Interviewer: The target is pyridoxamine 5'-phosphate oxidase: MKPELPWLGEQRCLALLESTSVGRVVYTVGALPAVLPARFRLDEHGVTLRADGGAALVRAVDGSLVAFEADEVSAVDGSGWSVTVLGPARVIAQPGGGPAERTGHSGQVVIRIHPELVTGRTLHGSRTP

The starting design is a 63-residue minibinder: MKSEEELALFLRTGSYLYRFYEHKGGDISKFNEDNKKALKLFIEYLKENPDYAKKFFKELKEQ

Backbone model:
């Protein structure tokens, strides 16, 4: 019997994203990959996350096509899932916050990623790949 | 390539950009310059690695 489809429907992917709170943004700087791990939430506007970042991060991410990834692997048998959200990102100013220099800390930004394409798959852990 | 982790990240990033490119019917007007450069490097990798490319395109069609 063939295994079930390895690719998940969008609604299942979104449900999996809601079940966890940590993921990572994968973006490009000068044709090279960069990764920003972050806590996130899925809300009515898409994937929303906060990150420590300066002008370089804002420039690289704001108005850019990015990926957001989350996954989970079971310690019981290595099974799990991986979900990727692809879409445009926007940087949103923090409420009540100006530039980081006014707070005396590195600036935090809010990044919102619109889920234009959502893909995901299950991971089979009962057998070595 | 420097390491297996760096190669994996490169391929992951490129594949995401390529999937978006295909999703948009080849329209790259929404890609910023860094996105375009990364996509170009990934396409070059596909040309130089036909076994990987065959697997990648097979999975892409299955979505």
């Amino acid at each position: 019997m063939k295994p079930e489809l390895p690719w998940l429907g969008e609604q299942r992917c979104l449900a999996l994203l809601e079940s966890t709170s940590v993921g990572r943004v994968v973006y490009t700087v000068g044709a090279l990959p960069a990764v920003l791990p972050a806590r996130f939430r899925l809300d009515e506007h898409g994937v929303t996350l906060r990150a420590d970042g300066g002008a370089a991060l804002v420039r690289a991410v704001d108005g850019s096509l990015v990926a957001f990834e989350a996954d989970e692997v079971s310690a019981v048998d290595g099974s799990g899932w991986s979900v990727t959200v692809l879409g445009p990102a926007r940087v949103i100013a923090q409420p009540g916050g100006g530039p980081a220099e006014r707070t005396g800390h590195s600036g935090q930004v809010v990044i919102r990623i619109h889920p234009e394409l959502v893909t995901g798959r299950t991971l089979h852990g009962s057998r070595t790949p | 390539m420097k390491s297996e982790e760096e190669l994996a990240l490169f391929l992951r990033t490129g594949s995401y950009l390529y999937r978006f490119y295909e999703h948009k019917g080849g329209d790259i007007s929404k890609f910023n310059e860094d996105n375009k450069k990364a996509l170009k490097l990934f396409i070059e990798y596909l040309k130089e690695n036909p076994d990987y490319a065959k697997k990648f395109f097979k999975e892409l069609k299955e979505q």

How does it sit?

Designer: All structures and binding outcomes here are computed, with no experiment behind them. The binder's first helix lies across the target's strands, with L9 and T13 against target P33, Y16 and F20 against target L86, and R12 and K24 forming salt bridges to target E69 and E116. The following loop and second helix meet target T28 to A31, S64 and L65.

Interviewer: Does the first step, L17->Y in the first helix, improve binding?

Designer: No, predicted binding is worse. Leucine only grazes target T28 and L65, and with tyrosine the binder has no reliable placement, so the cause is unclear.

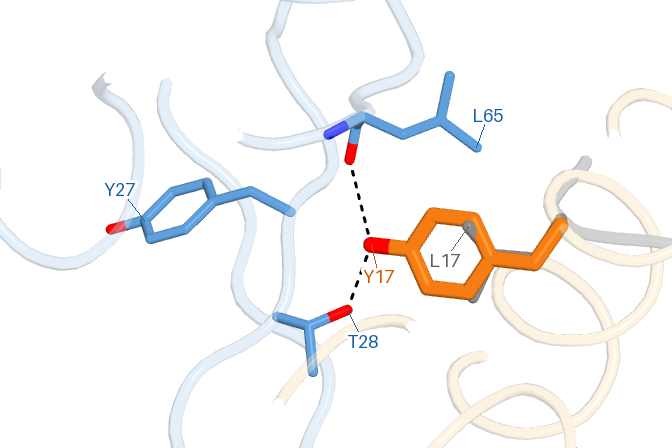
L17->Y, with the old side chain gray, the new one orange, and target Y27, T28 and L65 blue. Here and below, any dashes link polar atoms that lie close in one sampled model; the text goes by what most predictions agree on, which may be fewer bonds.

Interviewer: True or false: R19->D, also in the first helix, weakens binding.

Designer: True, it is predicted to bind far less tightly. Arginine just brushes target L86, L117 and T119, yet aspartate leaves no convincing pose. Charge reversal may be responsible; those light contacts hardly explain it.

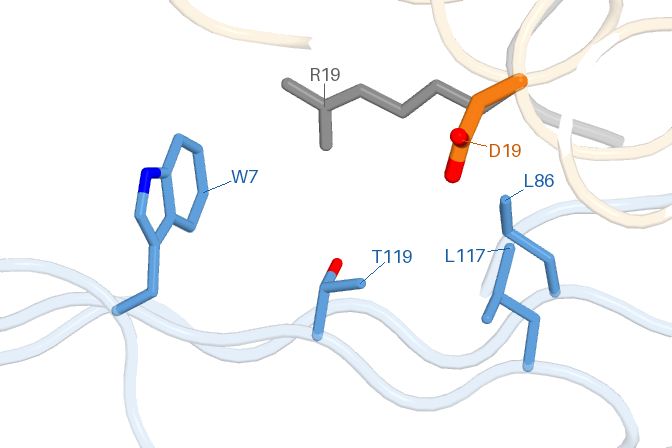
R19->D laid onto the earlier pose, near target W7, L86, L117 and T119.

Interviewer: Does N35->S in the second helix gain affinity?

Designer: No, it reduces predicted affinity. Asparagine hydrogen-bonds to target T28 and the L65 backbone. Serine may be too short to bridge them, and the binder's position becomes uncertain.

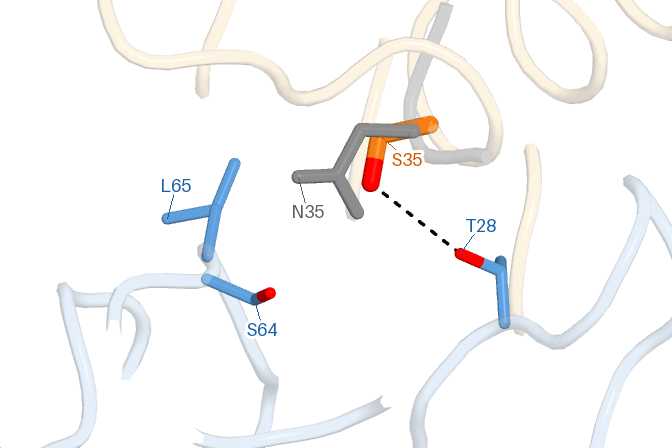
N35->S beside target T28, S64 and L65.

Interviewer: Is binding better with F31->Q in the loop?

Designer: No, the prediction is far worse. Phenylalanine rests on target L65, while glutamine yields no dependable pose. The loop probably needs that hydrophobic contact.

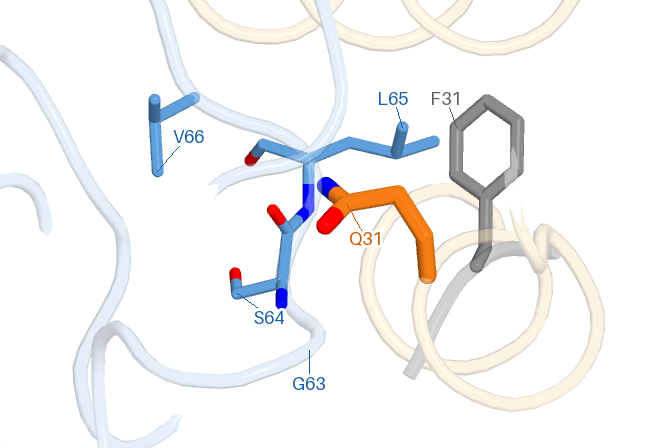
F31->Q laid onto the earlier pose, near target G63 to V66.

Interviewer: True or false: the neighbouring mutation K30->Q loosens binding.

Designer: False; modelled binding is tighter, and this becomes the working design. Lysine skims target L65, and glutamine adds faint contacts with target P88 and E116, while binder N32 loses its hydrogen bond to target S64. These changes don't clearly explain the gain.

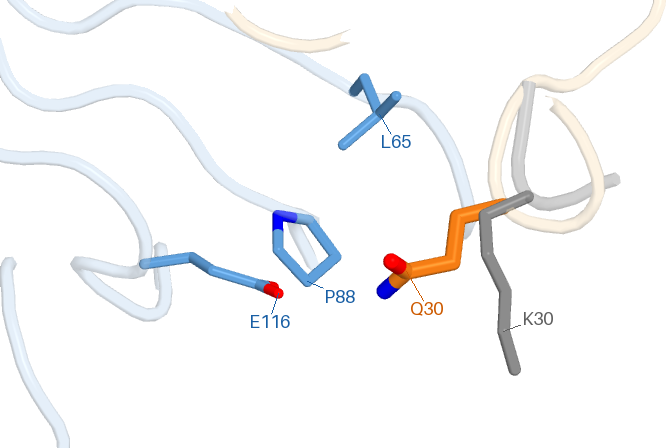
K30->Q with target L65, P88 and E116.

Interviewer: Does L9->A in the first helix raise affinity?

Designer: No, computed affinity falls sharply. Leucine covers target P33 and V35, alanine reaches only P33, and binder T13 loses its packing against target V26. This nonpolar patch seems to need the longer side chain.

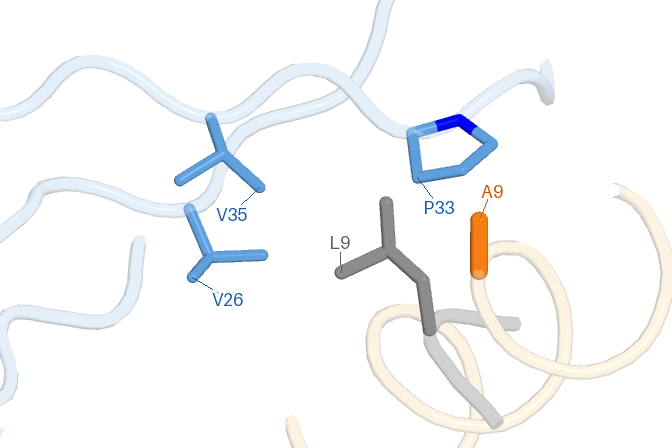
L9->A with target V26, P33 and V35.

Interviewer: Does Y16->H, further along that helix, bind better?

Designer: No, it is predicted to bind about the same. Histidine keeps the packing against target A67, T84 and L86 and the hydrogen bond to target E69, though it no longer packs against E69. Either polar ring apparently serves, and tyrosine stays.

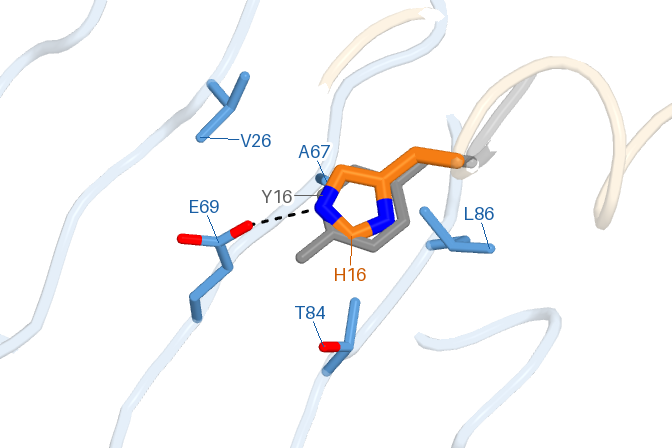
Y16->H among target V26, A67, E69, T84 and L86.

Interviewer: True or false: L17->F binds less tightly than the working design.

Designer: False; it is expected to bind more tightly and is carried forward. Leucine's glancing contacts with target T28 and L65 become real packing, and binder Q30 gains a hydrogen bond to target E116. Tyrosine's hydroxyl may have been unwelcome here, although that step came before K30->Q.

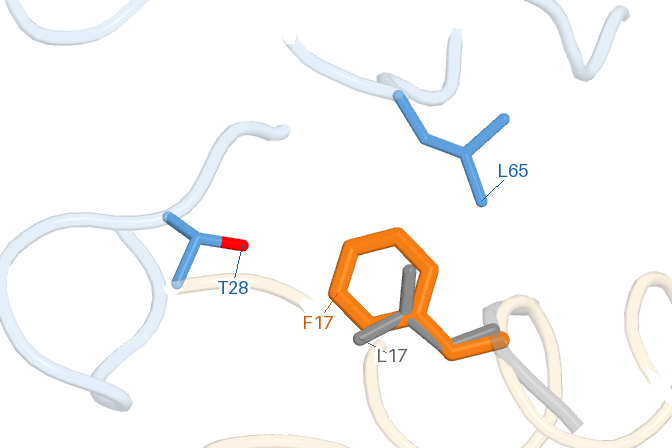
L17->F beside target T28 and L65.

Interviewer: Is N35->F a gain-of-affinity mutation?

Designer: No, predicted affinity drops steeply, with no trustworthy pose. Phenylalanine cannot replace asparagine's hydrogen bonds to target T28 and L65. Together with serine, this suggests the position needs both polarity and suitable reach.

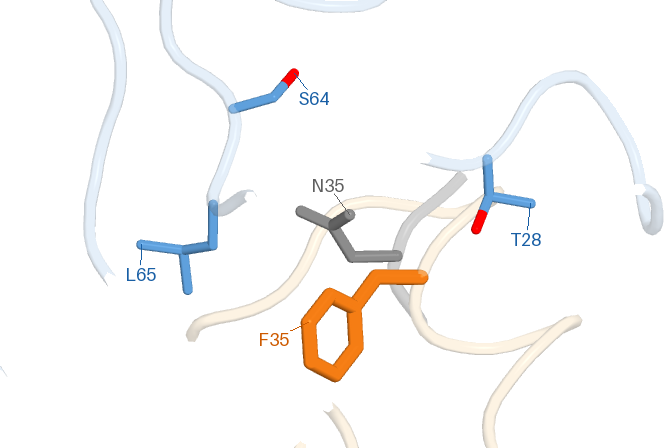
N35->F beside target T28, S64 and L65.

Interviewer: Is binding better with T13->M in the first helix?

Designer: Yes, modelled binding improves, and methionine joins the working design. It keeps threonine's contacts with target V26 and P33 and adds target T28 and L32. Binder F10 also settles against target P33, while binder R12 loses packing against target E69. The longer, flexible, nonpolar chain probably fills this space better.

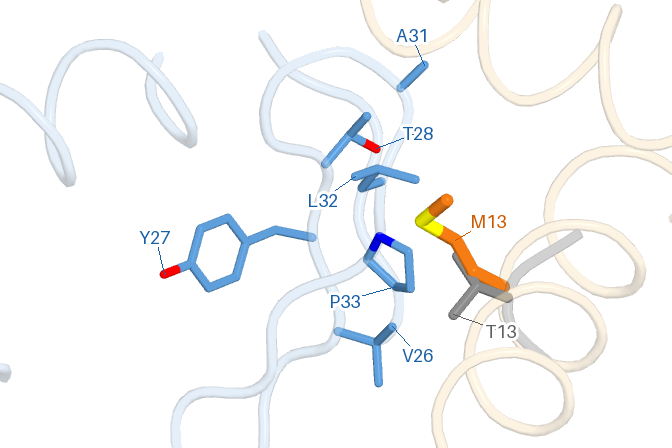
T13->M among target V26, T28, L32 and P33.

Interviewer: True or false: F17->V weakens binding.

Designer: True, predicted binding is far weaker. Valine still meets target L65, but binder F10 loses its contact with target P33 and binder Q30 its hydrogen bond to target E116. Binder D34 gains packing against target V29, evidently without compensating. Valine is smaller and less suited to helices, which may change how the binder sits.

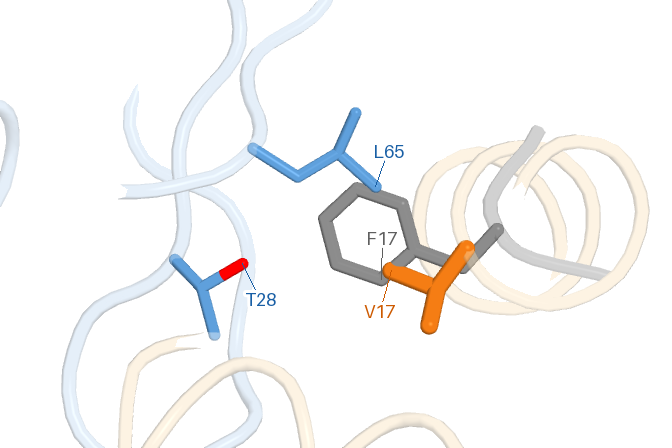
F17->V beside target T28 and L65.

Interviewer: Does H23->Y, late in the first helix, increase affinity?

Designer: No, computed affinity is essentially unchanged, so histidine stays. Both rings lie against target L117. Tyrosine adds a hydrogen bond to the target's E116 backbone, but binder E62 loses its backbone bond to target W7, perhaps offsetting that.

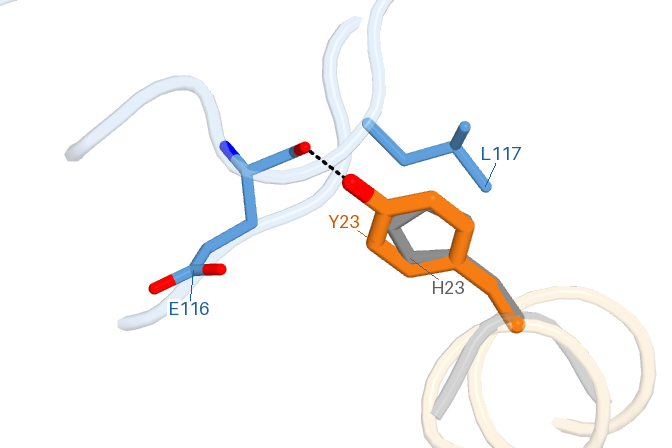
H23->Y with target E116 and L117.

Interviewer: Does the binder do better with Q30->N in the loop?

Designer: No, the prediction is about the same, and glutamine stays. The shorter asparagine trades the hydrogen bond to target E116 for packing against target P88, and binder N35 loses a hydrogen bond to target S64. Neither bond looks essential.

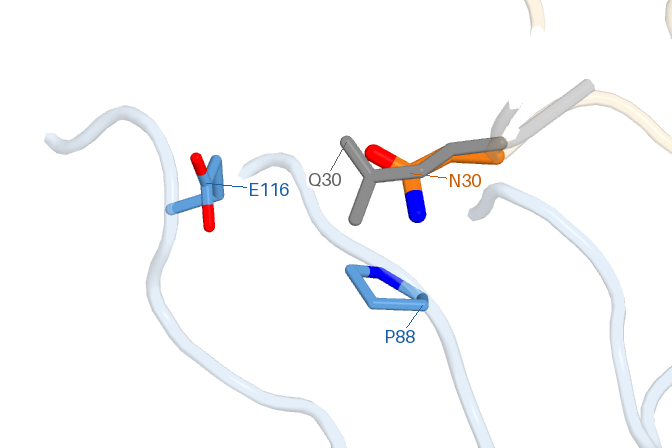
Q30->N with target P88 and E116.

Interviewer: True or false: R12->Q in the first helix loosens binding.

Designer: False; predicted binding is roughly equal. Arginine forms a salt bridge with target E69 but sits near the positive target R24. Glutamine hydrogen-bonds to E69 instead, and binder H23 gains a bond to the target's E116 backbone. The lost attraction and lost repulsion may cancel. Arginine remains.

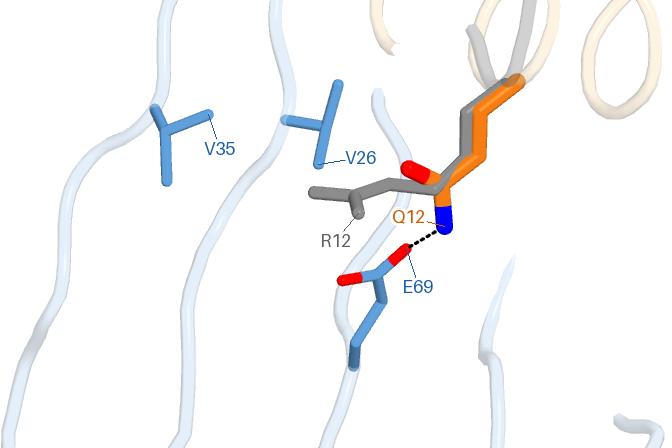
R12->Q near target V26, V35 and E69.

Interviewer: Does F20->S in the same helix gain affinity?

Designer: No, it greatly reduces predicted affinity. Phenylalanine spans target L65, L86 and E116, whereas the serine variant cannot be placed with confidence. A small polar group probably leaves those leucines uncovered.

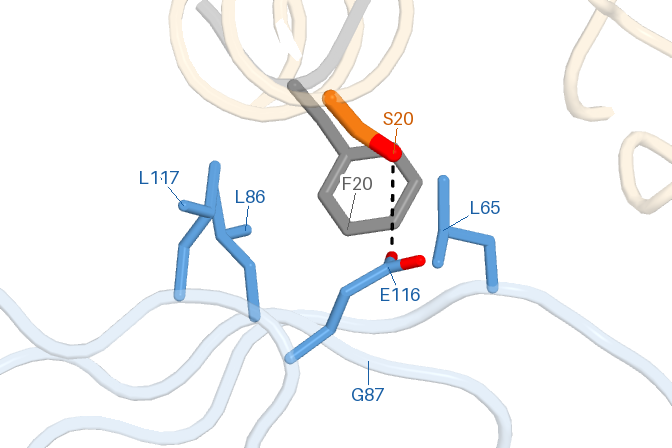
F20->S among target L65, L86, G87, E116 and L117.

Interviewer: Is binding better with Q63->H at the binder's tail?

Designer: No, it is modelled as about the same, so glutamine stays. Glutamine by now only brushes target W7, while histidine lies against target W7 and T119. Extra contact at a possibly mobile chain end seems worth little.

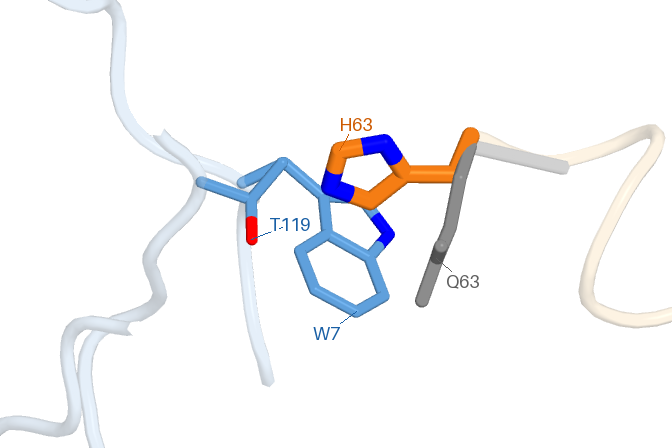
Q63->H with target W7 and T119.

Interviewer: True or false: F10->W in the first helix weakens binding.

Designer: False; expected binding is similar, and phenylalanine is retained. Both rings contact target P33. Tryptophan adds a hydrogen bond to the target's A31 backbone while binder N35 loses one to target S64, possibly an even trade.

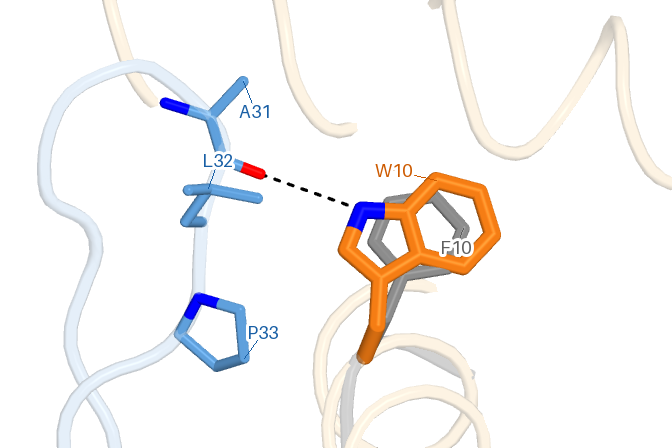
F10->W beside target A31, L32 and P33.

Interviewer: Does E62->D in the third helix raise affinity?

Designer: No, predicted affinity holds level, and glutamate stays. Its backbone hydrogen bond to target W7 fades to a slight touch with aspartate, while binder H23 gains a bond to the target's E116 backbone. The W7 bond appears dispensable.

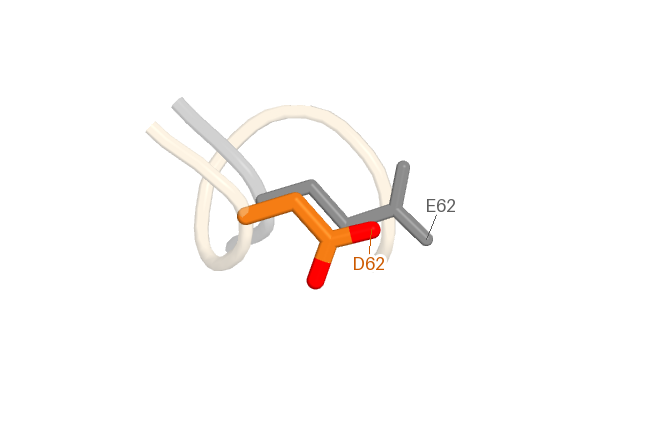
E62->D, with no target residue close enough to be drawn.

Interviewer: Which design comes out best?

Designer: The one carrying T13->M, L17->F and K30->Q. It has a confidently modelled interface and is predicted to bind far better than the start: MKSEEELALFLRMGSYFYRFYEHKGGDISQFNEDNKKALKLFIEYLKENPDYAKKFFKELKEQ

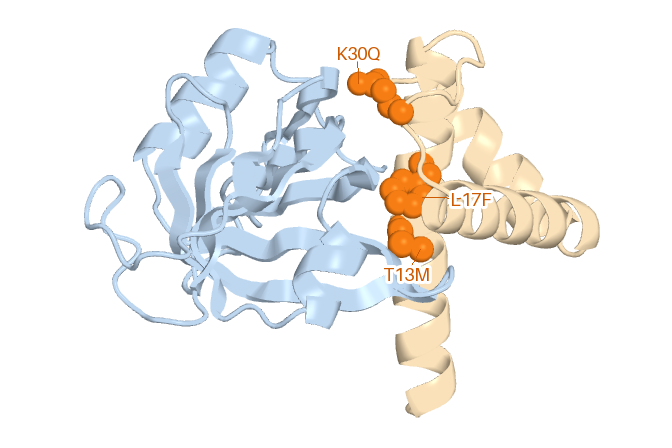
The final complex, with the target pale blue, the binder pale orange, and the side chains from T13->M, L17->F and K30->Q as orange spheres.

Interviewer: What does this target want from a binder?

Designer: The predictions favor substantial hydrophobic side chains on two patches. Binder L9 and M13 cover the area around target V26, P33 and V35. Binder F17, F20 and F31 gather around target L65, with F20 also reaching target L86.

Among the binder's polar positions, they favor asparagine at 35 to bridge target T28 and the L65 backbone, a hydrogen-bonding ring at 16 facing target E69, and a neutral amide over lysine at 30. Binder positions 10, 12, 23, 62 and 63 tolerate the mutations tried, but new contacts there bring no predicted gain.

They argue against small side chains at binder positions 9, 17 and 20, tyrosine at 17, aspartate at 19, glutamine at 31, and either serine or phenylalanine at 35.